The target is the DNA-binding protein HU-beta from Cereibacter: MTRLNKSDLVSTVAEKVGVSRLAVQTVLDEAVEQIANAVRCGDSITLTGFGSFKPRHRPARTGRNPRTGEAVAIPASTSIGFTPSRRGGV

The starting design is a 68-residue minibinder: DNDEKDREKIFSALAAWIITNLIEEGLRTGDIDKKKMKSLAQKTKNMLLENGLDELAEEIEELRKKLD

In silico complex, binder last:
């Protein structure tokens, strides 16, 4: 399995822009953190022409344990969603 | 450990954004290392799928095919 790691991306960007890998990594890490913080506060972040990060809320619900039939509290959850807006995104 | 999953999802989407811009600009100018960019695009697609960003993963695959 070959997945993208941060080092691959950082090295490519650093070479393209002509700055240190450390500088690129620092900027990228901060961008991830700022997006995470904004979305957790209920904001959305738009990458113009590409898409938006938005909070995704699932409300608390009462479900059933399928094996026992007992009522089970399903807690509310919050995650980060991304909605693409390719090719002008209009 | 939802914080780590969220950061990985954000990272994968940001990576897709960066790779898309690099490929599109490189194709426009003719200044692109196609072999390197194909490899990065494939890896980006794999990470997007692992994070449930299937629509983005398809978009990255279409970009990767343009480098053939």
């Amino acid at each position: 399995m070959t997945r993208l790691n941060k080092s691959d991306l950082v090295s490519t960007v650093a070479e393209k822009v002509g700055v240190s890998r450390l500088a690129v990594q620092t900027v990228l890490d901060e961008a991830v953190e700022q997006i995470a913080n904004a979305v957790r506060c209920g904001d959305s972040i738009t990458l113009t022409g590409f898409g938006s990060f938005k909070p995704r809320h699932r409300p608390a619900r009462t479900g059933r344990n399928p094996r026992t039939g007992e009522a089970v509290a399903i807690p509310a959850s919050t995650s980060i969603g991304f909605t693409p807006s390719r090719r002008g995104g209009v | 450990d939802n914080d780590e999953k969220d950061r990985e999802k954000i990272f994968s989407a940001l990576a897709a954004w960066i790779i898309t811009n690099l490929i599109e600009e490189g194709l426009r100018t003719g200044d692109i290392d196609k072999k390197k960019m194909k490899s990065l695009a494939q890896k980006t697609k794999n990470m997007l799928l692992e994070n449930g960003l299937d629509e983005l993963a398809e978009e990255i695959e279409e970009l990767r095919k343009k480098l053939d």

The site combines a hydrophobic surface, including target L9, V32, I35, F50, F53, I80 and F82, with charged residues such as R3, E33 and R40. Binder helix 1 covers much of that surface, helix 2 meets the target's N-terminal segment, and helix 3 reaches its C-terminal loop.

All structures and binding outcomes here are computed, not measured. Each trial mutates the parent sequence, meaning the best binder design so far.

## Trial 1

Does T20S/K43M improve predicted binding? No, it is a regression. Binder K43 lies along target T2, R3 and L4, with a backbone hydrogen bond to L4 and a salt bridge to D8. Methionine keeps only the packing against L4. Binder S20 also nearly loses touch with target F50, so either mutation could be responsible.

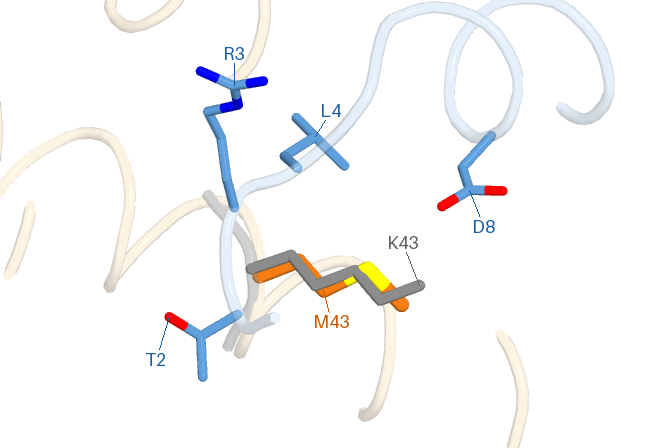
K43M beside target T2, R3, L4 and D8, with the old side chain gray, the new one orange and target residues blue. Dashes in these pictures mark polar contacts in a single prediction; some don't hold up in repeat predictions, and the text doesn't count them.

## Trial 2

Does R7Y/E58K bring stronger binding? No, predicted binding about matches the parent sequence. In helix 1, tyrosine trades a salt bridge to target E33 for a hydrogen bond and adds contact with target A36, perhaps an even exchange. Binder position 58 makes no lasting contact either way.

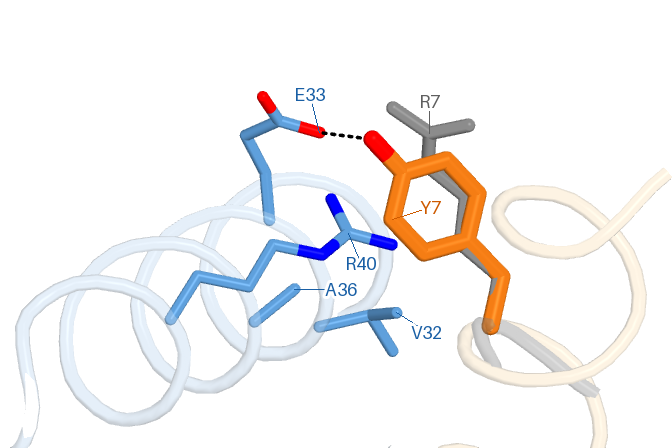
R7Y near target V32, E33, A36 and R40.

## Trial 3

Would dropping E8Q/I10V mean missing a better binder? No, it is predicted to bind about the same. The smaller binder V10 still reaches target V32, I35, A36, F53 and I80. Binder Q8 gives up a salt bridge to target R3, which therefore seems dispensable.

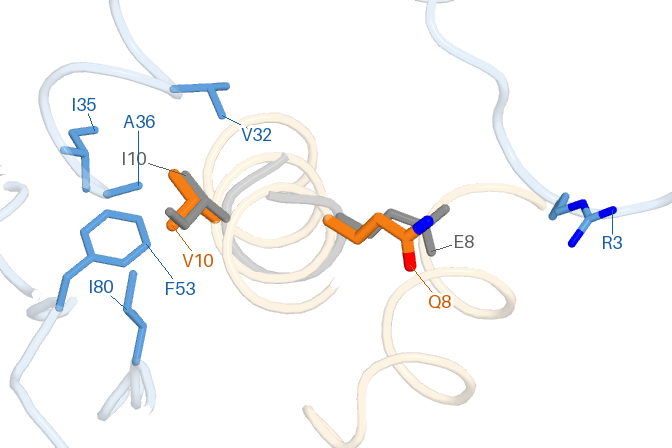
E8Q/I10V with target R3, V32, I35, A36, F53 and I80.

## Trial 4

Could T44F boost affinity? No, modelled binding stays level. In helix 2, threonine only grazes target L4, whereas phenylalanine rests against target N5 and L9. Losses elsewhere, including binder F11 against target L4, may cancel that gain.

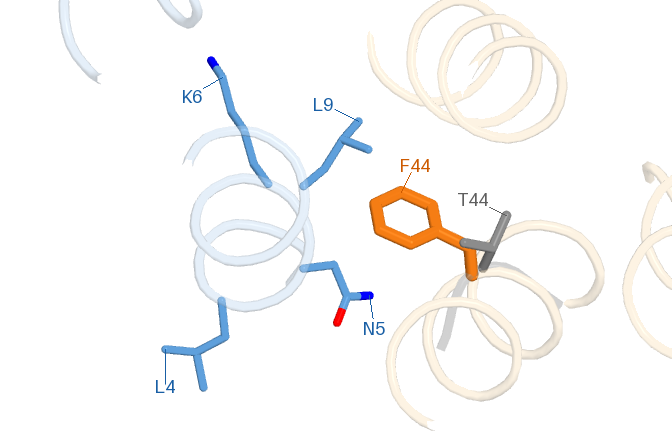
T44F beside target L4, N5, K6 and L9.

## Trial 5

If the parent sequence acquires L22I/E59R, which way does predicted binding move? Upward, and both mutations are carried forward. Binder I22 still lies against target K16, which gains a salt bridge from binder E25. In helix 3, R59 replaces a salt bridge to target R86 with a hydrogen bond to the backbone of target S85. Either region could supply the benefit.

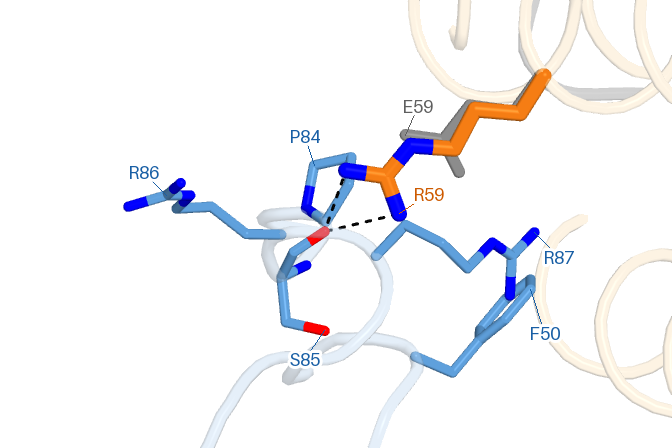
E59R near target P84, S85, R86 and R87.

## Trial 6

Does E50W represent an improvement? Yes, predicted binding improves, and W50 joins the parent sequence. This helix 2 position loses its salt bridge to target R3 but stays against that residue. A broad aromatic ring can suit an arginine side chain, which may explain the gain, as may a new salt bridge between binder E62 and target R87.

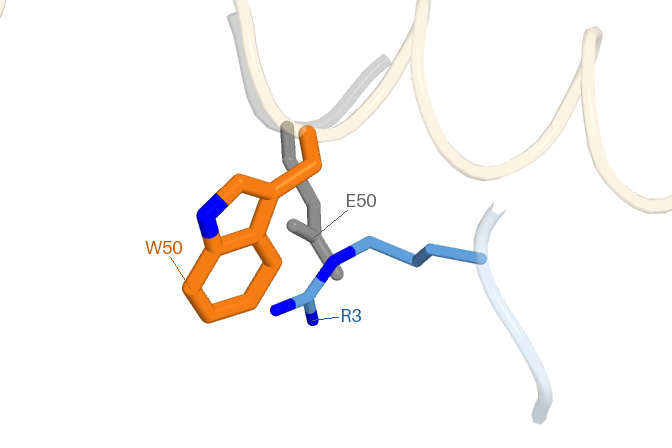
E50W beside target R3.

## Trial 7

Does D6S/L14M/E25Q/K43Y strengthen binding? No, predicted binding weakens greatly. Binder S6 and Y43 lose hydrogen bonds to the target backbone at I80 and L4, respectively, and binder Q25 loses the salt bridge to target K16. Binder M14 shifts from target F53 toward A31 and V32. The cost cannot be assigned to any one mutation.

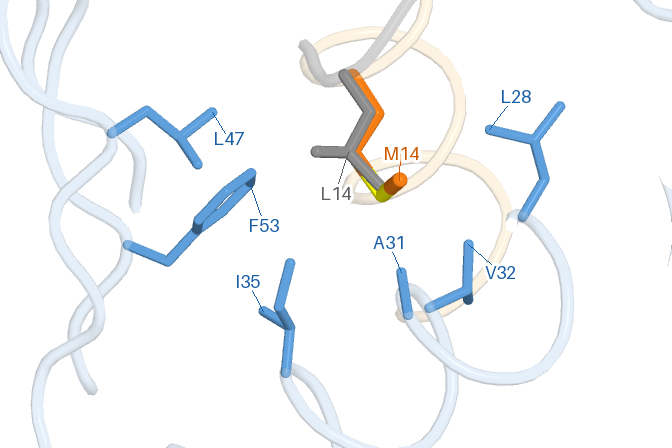
L14M among target A31, V32, I35 and F53.

## Trial 8

Would passing over D3E/R7K sacrifice a better binder? No, computed binding is about the same. Both helix 1 mutations conserve charge, and the salt bridges to target R40 and E33 survive, which probably explains why little changes.

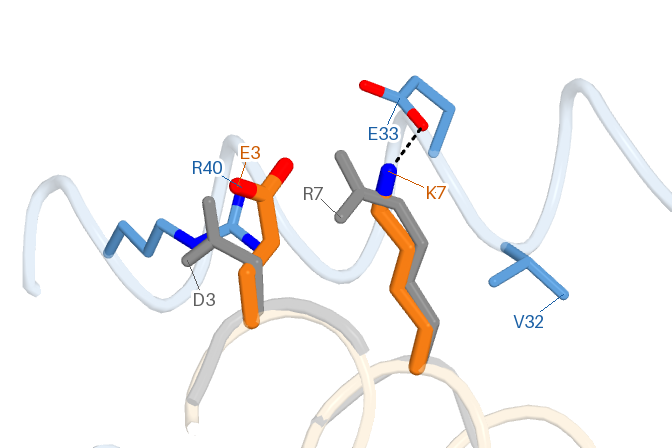
D3E/R7K with target V32, E33 and R40.

## Trial 9

Could R7Y/L40F/L53F/E62W raise affinity? No, it is predicted to reduce binding sharply. Binder F40 spreads across target L4, D8, L9 and T12, and binder F53 reaches target F82. However, binder positions 7 and 62 lose their salt bridges to target E33 and R87, and the hydrogen bonds to the backbone of target I80 disappear. The added packing apparently cannot replace these polar contacts.

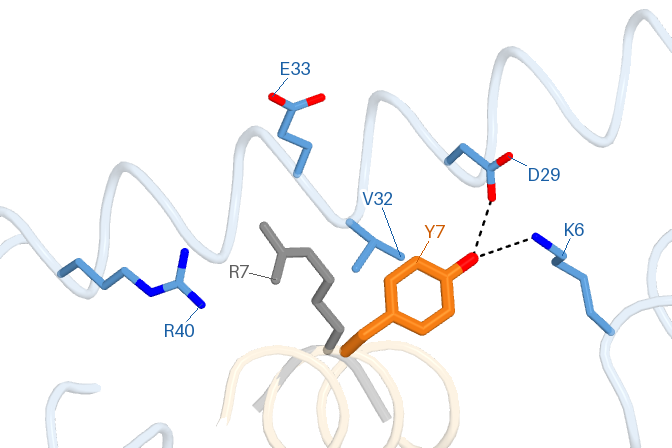
R7Y near target D29, V32 and E33.

## Trial 10

With D3Q/A16M/I22Q/L56V, where does predicted binding go? Far downward. Binder Q3 loses the salt bridge to target R40, and the shorter V56 in helix 3 no longer reaches target F50. Both losses are plausible causes, though neither is isolated. Binder M16 stays against target F50, while binder Q22 adds a hydrogen bond to target T12.

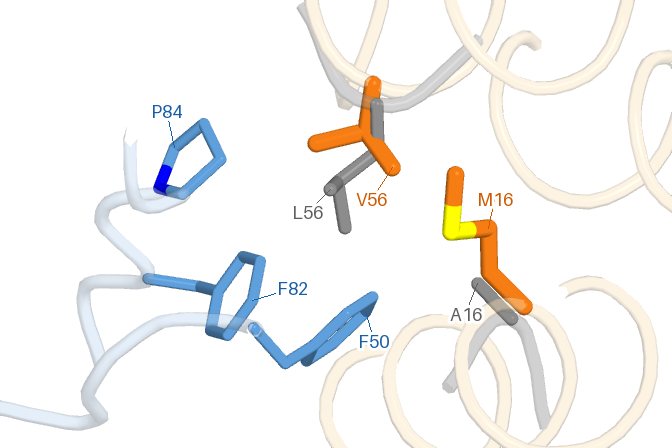
A16M/L56V with target F50, F82 and P84.

## Trial 11

Is D6P/K43A an improvement? No, the prediction is a regression. Binder P6 lacks aspartate's hydrogen bond to the backbone of target I80, and proline may also strain helix 1. Binder A43 keeps its backbone hydrogen bond to target L4, which uses no side-chain atoms, but loses contact with target T2.

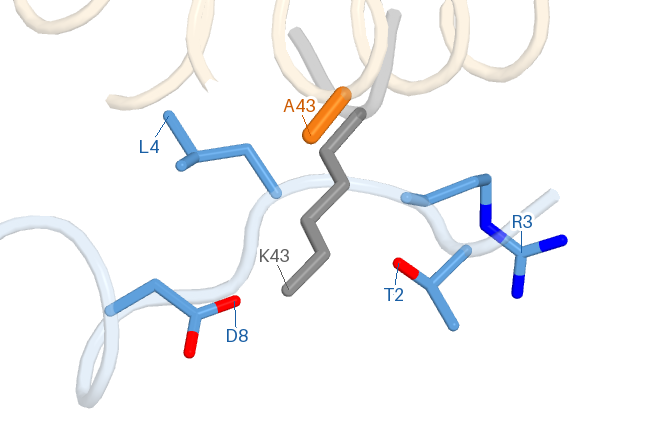
K43A beside target T2, R3, L4 and D8.

## Trial 12

Does W17L/K43W produce tighter binding? No, modelled binding is much weaker. In helix 1, leucine retains target F50 but not L47. Binder W43 touches target L4, N5, K6 and L9, yet loses the backbone hydrogen bond to L4. A gap at one position, excess bulk at the other, or both may be responsible.

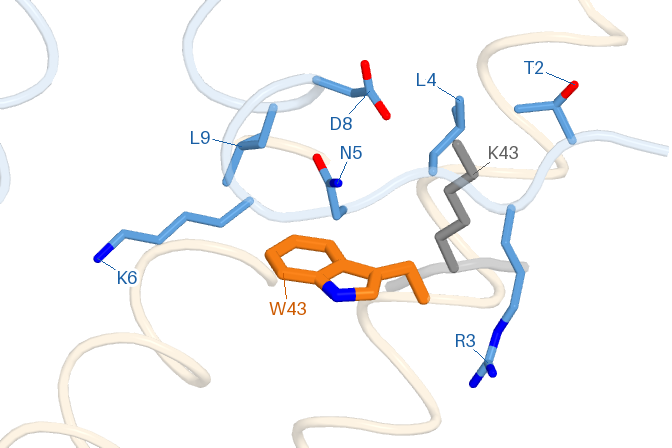
K43W among target T2, L4, N5, K6 and L9.

## Trial 13

Would discarding R7Y/K43R/W50E/R64M mean losing a better binder? No, predicted binding declines steeply. Binder R43 keeps lysine's contacts and adds a salt bridge to target D8, while binder M64 has no stable partner. Binder Y7 and E62 lose the salt bridges to target E33 and R87. W50E restores one to target R3 but reverses an earlier gain, making it a likely contributor.

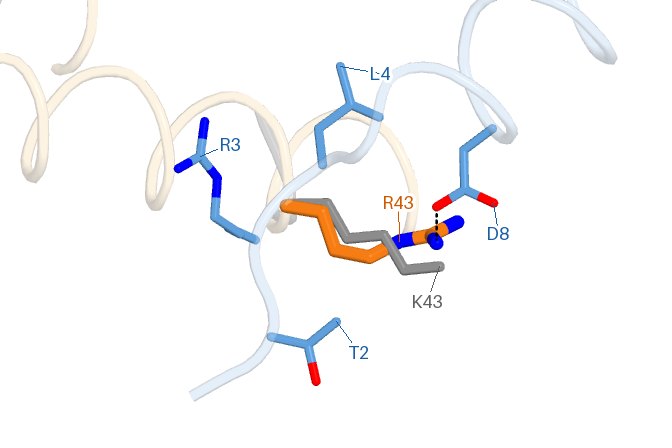
K43R beside target T2, R3, L4 and D8.

## Trial 14

Could I10W/I19K/N46Y/W50D boost binding? No, a large drop is predicted. The binder cannot be placed reliably, so there are no new contacts to interpret. Judging from the parent sequence, binder W10 may crowd the pocket around target I35 and F53, and binder K19 may put a charge against the hydrophobic target L9.

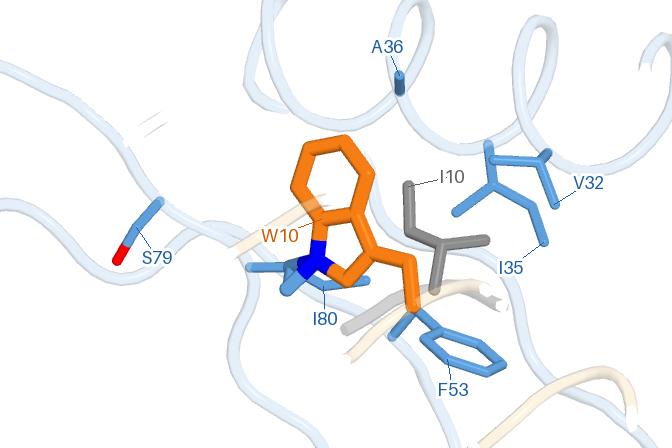
I10W with target V32, I35, A36, F53 and I80.

## Trial 15

If the parent sequence takes on D1S/R7K/A13V/E25D, how does predicted binding move? Upward, and all four mutations are kept. In helix 1, V13 adds target F50 to alanine's contacts with target F53 and F82. Binder K7 preserves the salt bridge to target E33, binder D25 loses the one to target K16, and binder S1 has no regular partner. Better filling of the aromatic patch is a plausible cause, although A13V is not tested alone.

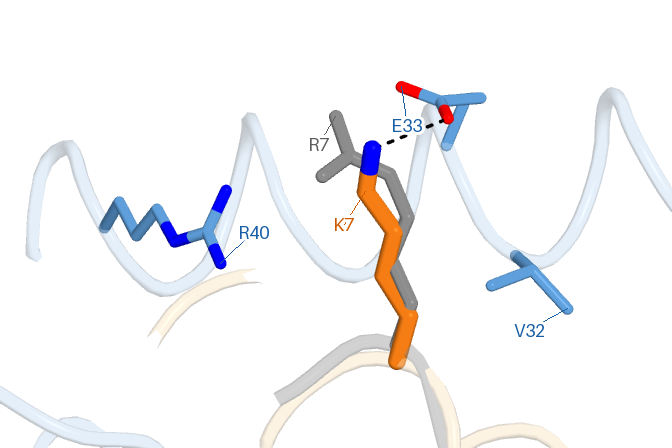
R7K near target V32, E33 and R40.

## Trial 16

Does K7E/I10R/N46E/E62S improve on the parent sequence? No, it is a large predicted regression. Binder R10 loses target V32, I35 and A36 and brings a positive charge near target R40, probably a poor fit. Binder E7 and S62 lose the salt bridges to target E33 and R87, and binder E46 loses the hydrogen bond to the backbone of target T2. All may contribute.

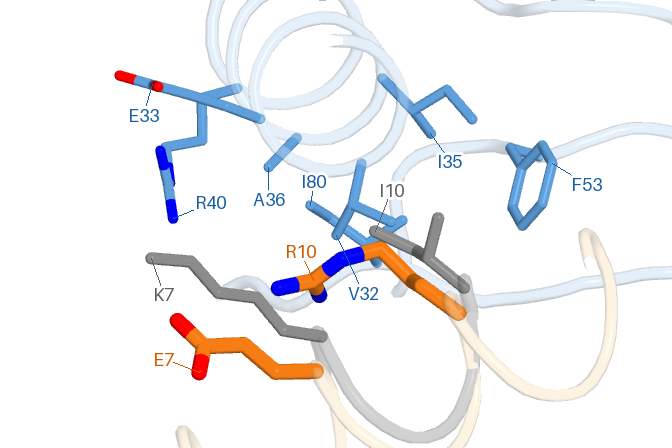
K7E/I10R among target V32, E33, I35, A36 and R40.

## Trial 17

Does N46Y/R59Y bring stronger binding? No, predicted binding roughly matches the parent sequence. Hydrogen bonds to the target backbone at T2 and S85 vanish, but binder Y46 stays against target M1 and R3, and binder Y59 lies against target R87. Aromatic packing and less charge repulsion may compensate.

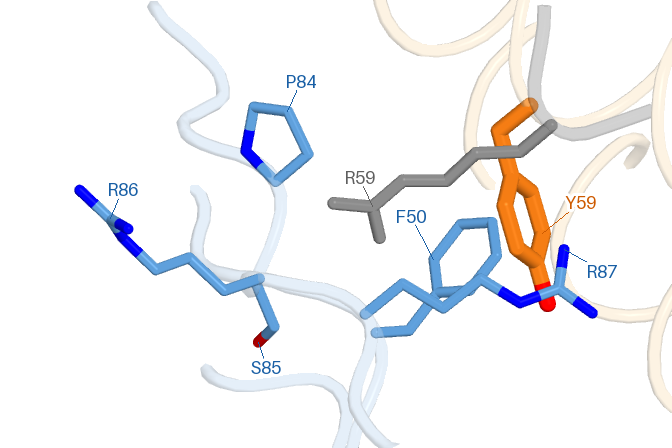
R59Y near target P84, S85, R86 and R87.

## Trial 18

Would leaving out D3E/R59M mean overlooking a better binder? No, expected binding is about the same. Binder E3 loses the salt bridge to target R40 and approaches the like-charged target E33. Binder M59 exchanges the hydrogen bond to target S85 for packing against target R86. The contacts do not clearly explain why these losses are tolerated.

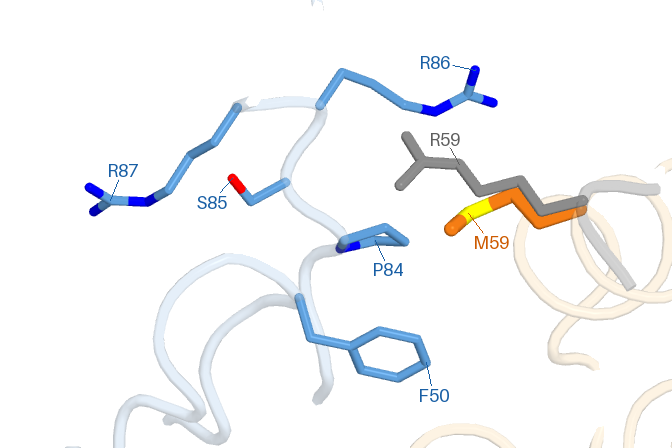
R59M near target P84, S85, R86 and R87.

## What the target wants

The best design carries D1S/R7K/A13V/L22I/E25D/E50W/E59R and is predicted to bind far better than the start: SNDEKDKEKIFSVLAAWIITNIIEDGLRTGDIDKKKMKSLAQKTKNMLLWNGLDELAERIEELRKKLD

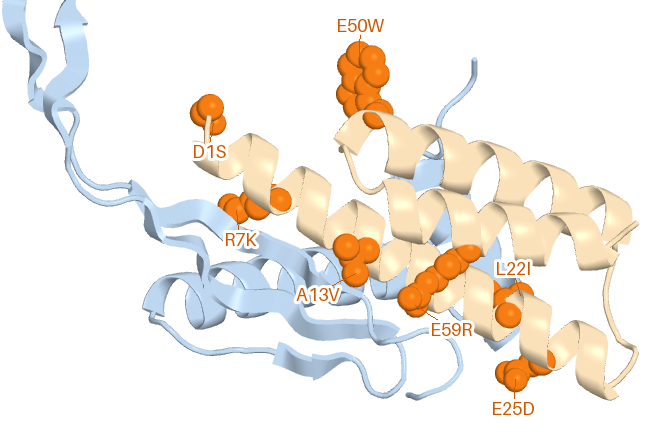
The whole final complex, with the target pale blue, the binder pale orange and side chains that differ from the start as orange spheres.

The predictions favor a closely fitted hydrophobic face. Binder position 10 suits isoleucine or valine in the pocket formed by target V32, I35, A36, F53 and I80. Binder V13, W17 and L56 cover the patch around target F50, while binder F11, I18 and I19 gather on target L9. Tryptophan at binder position 50, against target R3, is the only gain traced to a single mutation.

Around this face, the favored design pairs binder D3 and D6 with target R40, binder K7 with target E33, and binder E62 with target R87. Binder D6, K9 and K43 hold the target backbone. Lysine is the safest choice at position 43, since every variant replacing it fares worse, though always alongside other mutations. Binder position 59 accepts arginine, tyrosine or methionine.

The predictions argue against charge or great bulk at binder position 10, an acidic residue at 50, and smaller side chains at 17 or 56, although most of this evidence comes from combined mutations. Extra contact alone does not ensure better predicted binding, especially when existing packing or backbone hydrogen bonds are lost in exchange.